The target is an FHA domain-containing protein from a Thermoleophilia bacterium.

Target sequence: MHCTNCGHQNTEDANYCAKCGSYLVAESHTGTIAMPLPGVGRDPESHVPVEPSGGQGAALVIRSGGGRAGERFRINDKTTIGRSPSSDVFLDDITVSREHAVVYNDASSVRVEDRASLNGTFVNHERVEKCTLVHGDEIQIGKYKLTYLED

Starting binder: QTLEELFEEYSEEYLEEVYEAAIEWVENFLGYVSENDILIAEPVSVAYDDDGNKLLAVLVTHIYIEDGEEVEKDYNLYLFLN

A model of the two together, with the target as the first chain:
């Protein structure tokens, strides 16, 4: 009934929150299935570009989907995600929009922004238009689940 | 374009792949689906995006038992046809 993302009260038959667009699930407390890490001292200064080719820093890792588990994508200032072959993170999935989402890294935070996708962008099972990412966050786009990692 | 015209344009095998993709989207979203759950995909309409790409609107219905009562949840998806 209450949205776990923004606290808005929704009707029992709503599939998505009327205010924030998050998917309403009875398992709102089970969002801890993936262990949430405390955000204290996420160590933004501990970016370790010591060896760029073996790279630390902000990344997206495919956890499942398309047989591509383990693929890793470094997040730069602007990282595009979509079904377009020109996307930085190319997702070959007919449920994914050509220009589906963008991840911005502005040195103080990393955020994902949905680009008016047809089927939505989900962070920790909640539909988002914009969301600041925290280490370990799970992002769903189409059949792909990605984990945001920062070091 | 009508659904009847769509069914003439695309093979049954291809459309089954499209329906499977819609179901897979919902299964991925849910994380776990019991063998007693029912997931049904059905075409709703043909649509086009702003660039003219053809889409199939698909309704996926998830039917499951919660506390002894049947619950039904709907998912409306758009799938790119090509």
């Amino acid at each position: 009934m209450h949205c776990t993302n923004c606290g808005h009260q929704n009707t029992e038959d709503a599939n998505y929150c009327a205010k924030c667009g998050s998917y309403l699930v009875a398992e709102s407390h089970t969002g801890t299935i993936a262990m949430p890490l405390p955000g204290v001292g996420r160590d933004p200064e501990s970016h370790v570009p010591v060896e760029p080719s073996g790279g630390q820093g902000a990344a997206l890792v495919i956890r499942s989907g398309g047989g591509r588990a383990g693929e890793r994508f470094r997040i730069n200032d602007k990282t595009t995600i979509g079904r377009s072959p020109s996307s930085d993170v190319f997702l070959d999935d007919i449920t994914v929009s050509r220009e589906h989402a963008v991840v911005y890294n502005d040195a103080s935070s990393v955020r994902v922004e949905d680009r008016a996708s047809l089927n939505g962008t989900f962070v920790n099972h909640e539909r988002v238009e914009k969301c600041t990412l925290v280490h370990g966050d799970e992002i769903q786009i189409g059949k792909y689940k990605l984990t945001y990692l920062e070091d | 374009q009508t659904l009847e015209e769509l069914f003439e344009e695309y093979s049954e095998e291809y459309l089954e792949e499209v329906y499977e993709a819609a179901i897979e989207w919902v299964e991925n979203f849910l994380g776990y689906v019991s063998e007693n759950d029912i997931l049904i995909a059905e075409p709703v309409s043909v649509a086009y995006d702003d660039d003219g790409n053809k889409l199939l609107a698909v309704l996926v219905t998830h039917i499951y038992i919660e506390d002894g009562e049947e619950v039904e949840k709907d998912y409306n998806l758009y799938l790119f046809l090509n």

All structures and outcomes here are computed predictions, with no experimental check behind them.

## Step 1: Position 80

The first mutation is F to V at position 80, in the binder's third strand. F80 rests against target R83, I94, V96, S97 and L118, and shares a backbone hydrogen bond with I94.

The change is predicted to impair binding, so the starting design remains the incumbent, the best so far. The binder sits differently, and valine retains only the hydrogen bond and the R83 contact. It is probably too small to span the surface the ring covers.

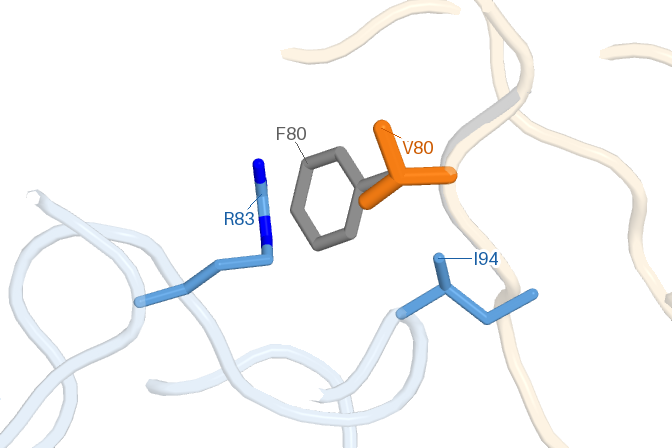
F to V at position 80 near target R83 and I94, with the old binder overlaid on the new pose (old side chain gray, new orange, target residues blue). Each close-up shows one of several predicted models, with close polar atoms joined by dashes; some don't hold up in repeat predictions, and the text doesn't count them.

## Step 2: Position 74

Next comes D to K at position 74, a third-strand residue with no stable target contact.

Predicted binding is essentially unchanged, and D74 stays. Lysine finds no lasting partner either, which may explain why the charge reversal is tolerated, although the pose shifts and binder N28 stops packing against target K145.

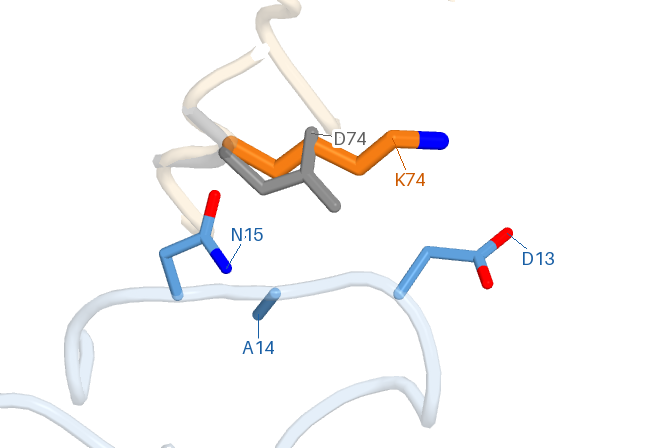
D to K at position 74, overlaid in the new pose, with target D13, A14 and N15.

## Step 3: Positions 66 and 80

This step pairs E to A at position 66 with F to Y at position 80. E66, in the second strand, has no consistent target partner, while F80 covers the target patch around I94.

The pair makes little difference to predicted binding and is dropped. A66 stays out of contact. Y80 keeps target R83, I94, L118 and the backbone hydrogen bond, but loses V96 and S97. An aromatic ring plausibly preserves enough of the packing.

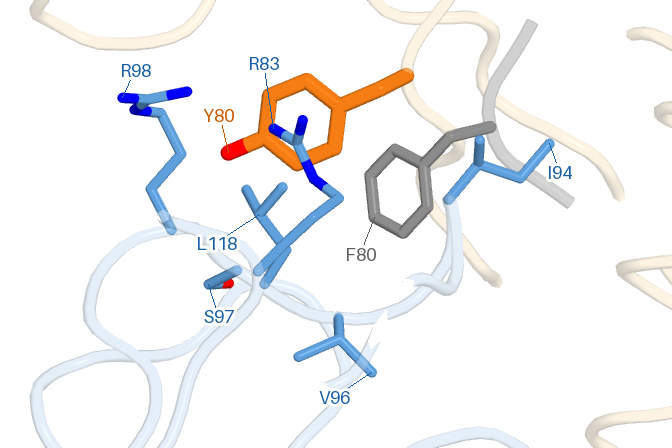
F to Y at position 80 among target R83, I94, V96, S97, R98 and L118.

## Step 4: Position 55

L to V at position 55 shortens a second-strand side chain that leans on target L118.

This is predicted to improve binding, and V55 enters the incumbent. Valine only grazes L118, so the contacts do not explain the gain. The pose shifts, and perhaps the smaller, strand-favoring residue lets its neighbors settle better.

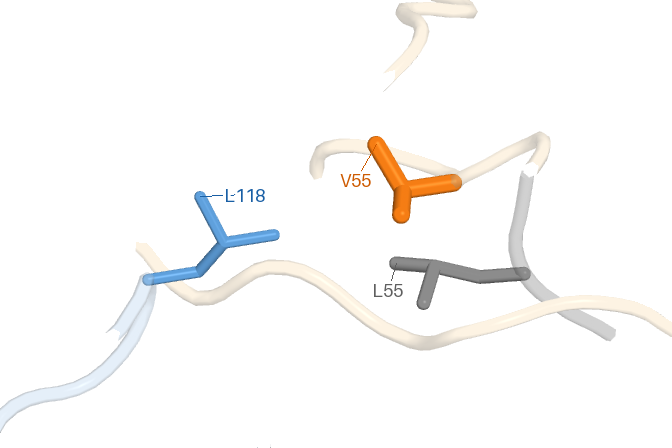
L to V at position 55 beside target L118.

## Step 5: Position 79

The mutation is L to R at position 79, where the third-strand leucine lies against target I94 and T95.

Binding is predicted to be severely impaired, so L79 stays. No reliable placement emerges from which to read new contacts. A long, charged side chain is likely a poor match for the nonpolar surface of I94.

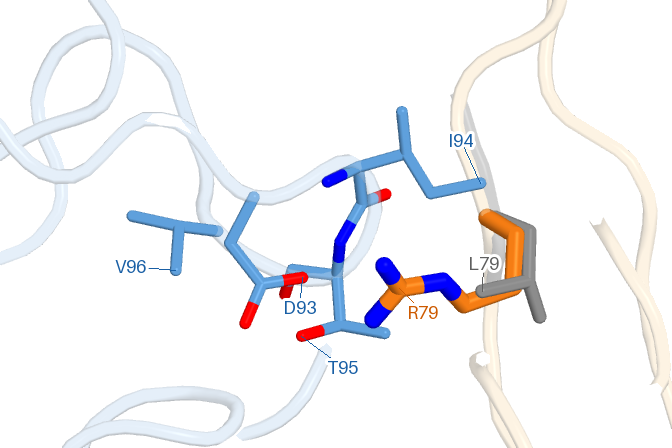
L to R at position 79, placed on the earlier pose beside target D93, I94, T95 and V96.

## Step 6: Position 76

N to A at position 76 trims a third-strand residue that just brushes target N119.

The prediction is impaired binding, and the incumbent stands. In a shifted pose, alanine lightly touches target A34 instead. So faint an original contact hardly explains the loss, though the larger side chain may help support the strand.

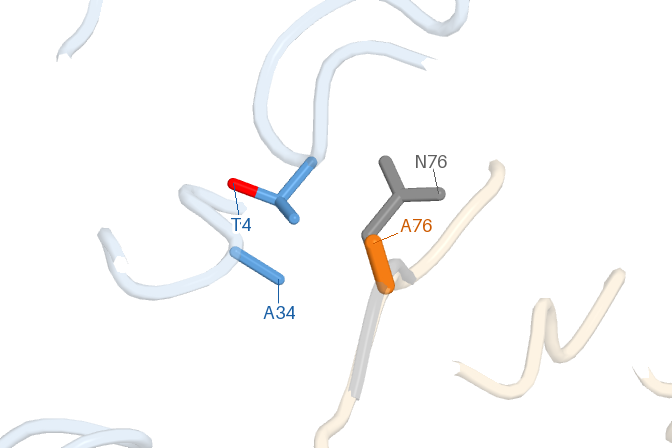
N to A at position 76, overlaid in the new pose, with target T4 and A34.

## Step 7: Positions 55 and 77

Here V to A at position 55 comes with L to D at position 77. V55 skims target L118, and third-strand L77 presses against target N119.

Together they are predicted to impair binding greatly, and neither is kept. The binder adopts another pose, with A55 just reaching L118 and D77 just reaching N119. Losing hydrophobic bulk from both strands could unsettle this face, but the two effects cannot be separated.

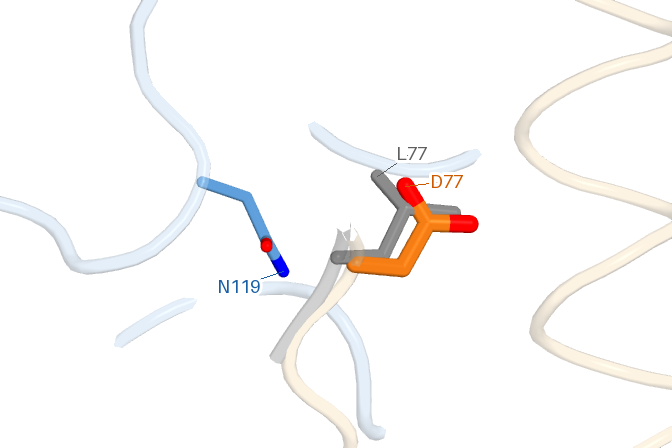
L to D at position 77, overlaid in the new pose, with target N119.

## Step 8: Position 32

Y to E at position 32 alters a binder loop residue that has no persistent hold on the target.

Modelled binding stays about level, so Y32 remains. The pose shifts, but glutamate is likewise unengaged, suggesting that this position contributes little to the interface.

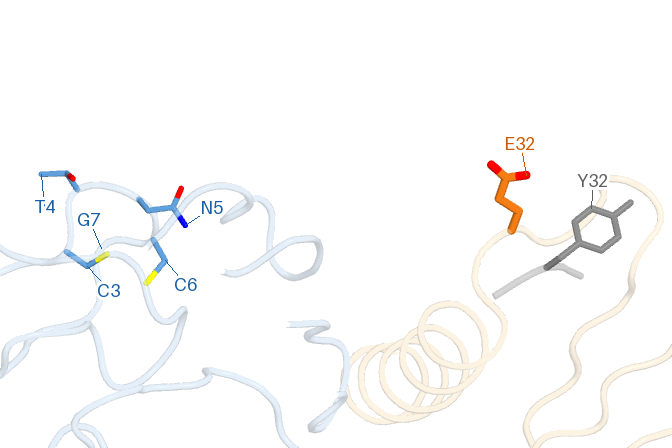
Y to E at position 32, with target residues C3 through G7.

## Step 9: Position 28

In the binder's second helix, the mutation is N to D at position 28. N28 lies against target K143 and hydrogen bonds to that residue's backbone, while its own backbone bonds to target K145.

The swap is predicted to impair binding and is discarded. D28 keeps only the K145 bond, and binder E24 also loses its packing against K143. Aspartate has asparagine's short reach without its hydrogen bond donor, which may leave a charge with no suitable partner.

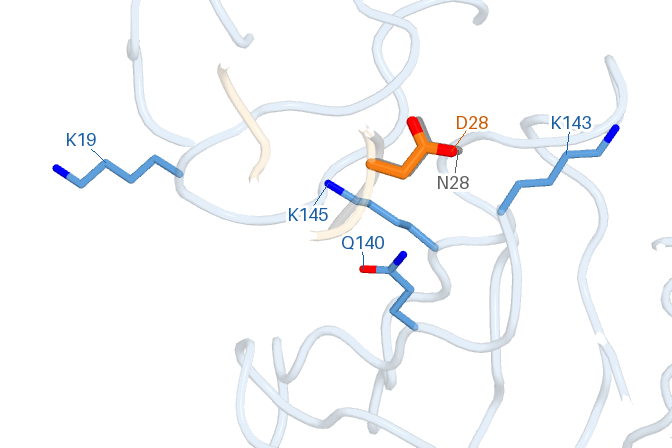
N to D at position 28 near target K19, Q140, K143 and K145.

## Step 10: Position 51

D to S at position 51 removes a charge from a binder loop, at a site without regular target contact.

No appreciable change in binding is predicted, and the incumbent holds. Despite a shift in pose, serine gains no firm contact, so there is probably little at stake here.

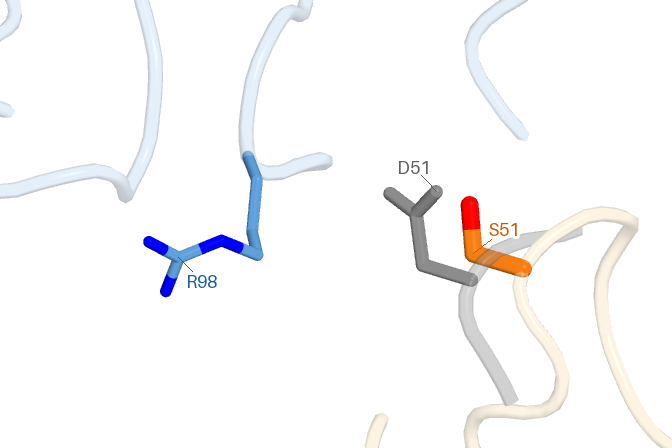
D to S at position 51, with target R98.

## Step 11: Positions 25 and 28

W to R at position 25 is combined with N to D at position 28. W25, in the second helix, sits against target T95, F122 and G142, while N28 engages target K143 and K145.

A large impairment of binding is predicted, and both mutations are dropped. The pose is too uncertain to assign contacts. Since D28 alone does less harm in step 9, replacing the broad tryptophan ring with a flexible, charged chain likely adds substantial damage.

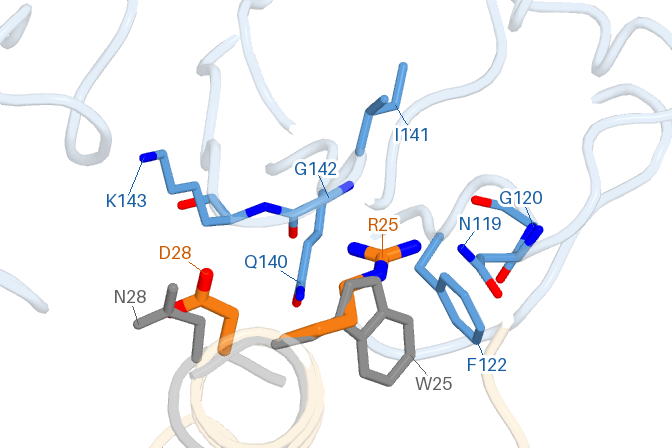
W to R at position 25 and N to D at position 28, placed on the earlier pose near target F122, Q140, G142 and K143.

## Step 12: Position 28

Now it is N to E at position 28, replacing the asparagine that bonds to the backbone of target K143 and, through its own backbone, to K145.

Binding is predicted to improve, making this the incumbent. E28 gives up the K143 hydrogen bond but still packs there, keeps the K145 bond and gains one to target S64. Glutamate carries the same charge as aspartate, so its extra reach probably makes the difference.

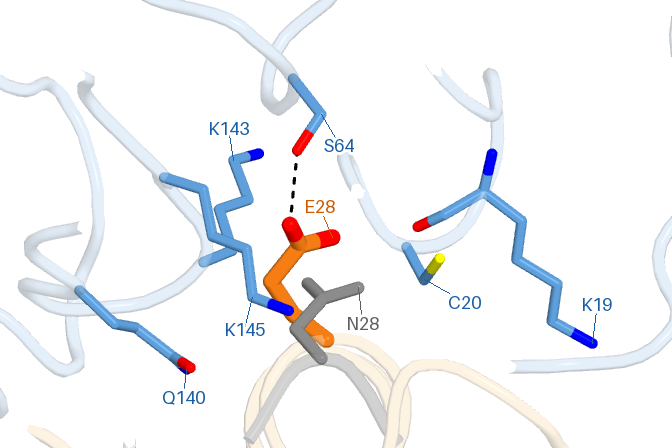
N to E at position 28 near target S64, Q140, K143 and K145.

## Step 13: Position 76

N to G at position 76 removes a side chain that, in this incumbent, has no sustained target contact.

Glycine is predicted to impair binding, so N76 is retained. The pose shifts, leaving G76 in glancing contact with target Y16 and N119. As with alanine, the cause may lie within the binder, and glycine's flexibility generally suits strands poorly.

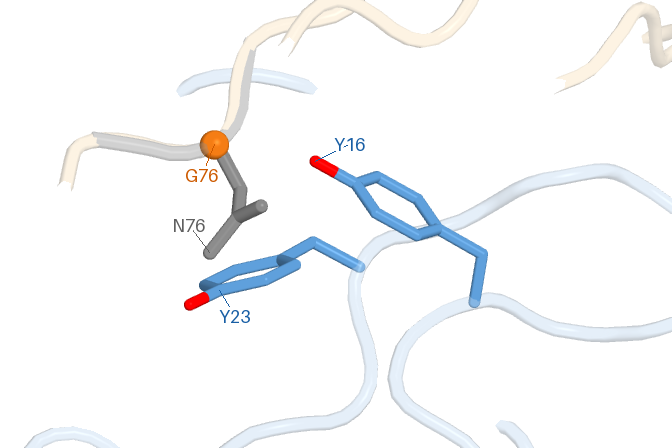
N to G at position 76, overlaid in the new pose, with target Y16 and Y23.

## Step 14: Positions 24 and 28

The second helix receives E to K at position 24 and E to T at position 28. E24 forms a salt bridge with target K143, and E28 contacts target S64, K143 and K145.

The pair is predicted to improve binding, and both join V55 in the incumbent. The salt bridge and S64 bond disappear, though K24 still lies along K143. T28 nestles against target Q140, K143 and K145, bonds to the K143 backbone and retains the K145 bond. Threonine's hydroxyl donor and methyl group may outweigh the losses, but neither mutation is tested alone.

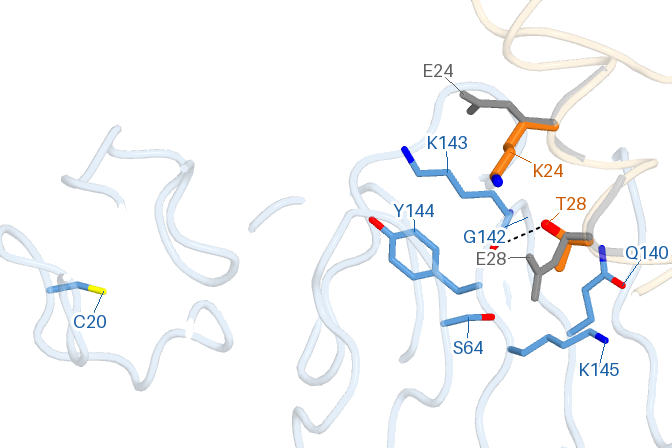
E to K at position 24 and E to T at position 28 near target S64, Q140, K143 and K145.

## Step 15: Positions 78 and 80

The third strand receives Y to R at position 78 and F to T at position 80. Y78 rests on target L118 and bonds through its backbone to target N119. F80 spans target R83, I94, V96, S97 and L118.

This is predicted to impair binding sharply, and the incumbent is unchanged. The binder lies differently, with R78 grazing target G31, T32 and I33, and T80 grazing I33, A34 and M35. Removing both rings probably costs the strand its grip, although each mutation's share is unknown.

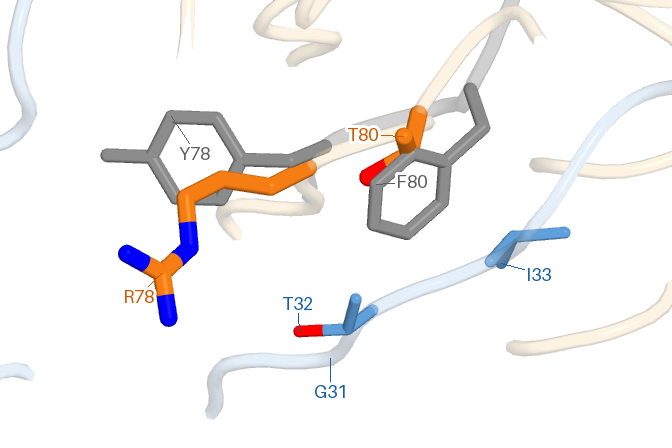
Y to R at position 78 and F to T at position 80, overlaid in the new pose, with target G31, T32 and I33.

## Step 16: Position 24

K to R at position 24 exchanges one positive side chain for another where the binder meets target K143.

Expected binding is much the same, and K24 stays. The pose differs, yet arginine also lies against K143, suggesting that either long side chain can supply this contact.

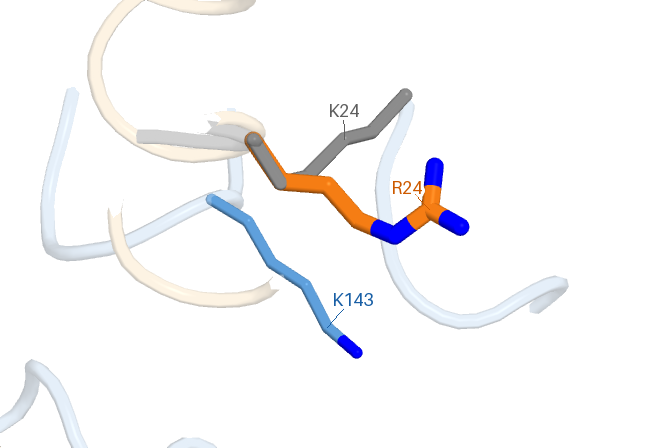
K to R at position 24, overlaid in the new pose, with target K143.

## Step 17: Position 76

N to I at position 76 replaces an asparagine that again lightly touches target N119.

Predicted binding holds steady, so the mutation is not adopted. Isoleucine makes the same faint contact. Set beside alanine and glycine, this suggests that side-chain size matters more here than the amide does.

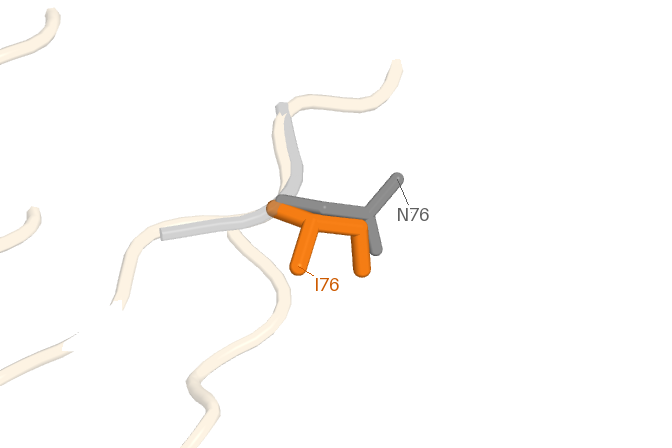
N to I at position 76, with no target residue near enough to draw.

## What the predictions favor

The best design is the incumbent from step 14, carrying E to K at position 24, N to T at position 28 and L to V at position 55. It is predicted to bind far better than the start, with a confidently modelled interface.

Final binder: QTLEELFEEYSEEYLEEVYEAAIKWVETFLGYVSENDILIAEPVSVAYDDDGNKVLAVLVTHIYIEDGEEVEKDYNLYLFLN

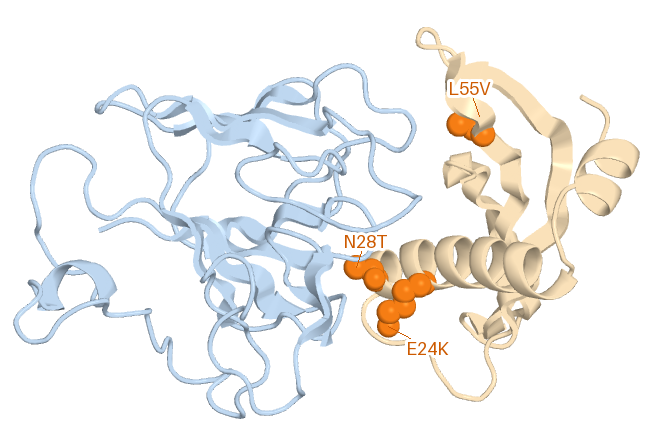
The final complex, with the target pale blue, the binder pale orange and side chains that differ from the start as orange spheres.

The predictions favor a largely hydrophobic face built from the binder's second helix and third strand. On the helix, V18 and A21 meet target I94, W25 covers target T95, F122 and G142, and F29 meets target F122, H125 and Q140. Of these four, only W25 is probed by mutation. On the strand, L77, Y78, L79 and an aromatic residue at position 80 cover the target around I94, T95, L118 and N119, reinforced by backbone hydrogen bonds.

Binder position 28 does best with a polar side chain that can both hydrogen bond and pack against target K143, as threonine does alongside lysine or arginine at position 24. Valine is preferred to leucine at position 55, and position 76 appears to need some bulk. The mutations tried at positions 32, 51, 66 and 74 seem to matter little.

The predictions argue against valine at binder position 80, arginine at 79, aspartate at 28, and alanine or glycine at 76. Charged replacements for W25, L77 and Y78 also look best avoided, though that evidence comes from paired mutations.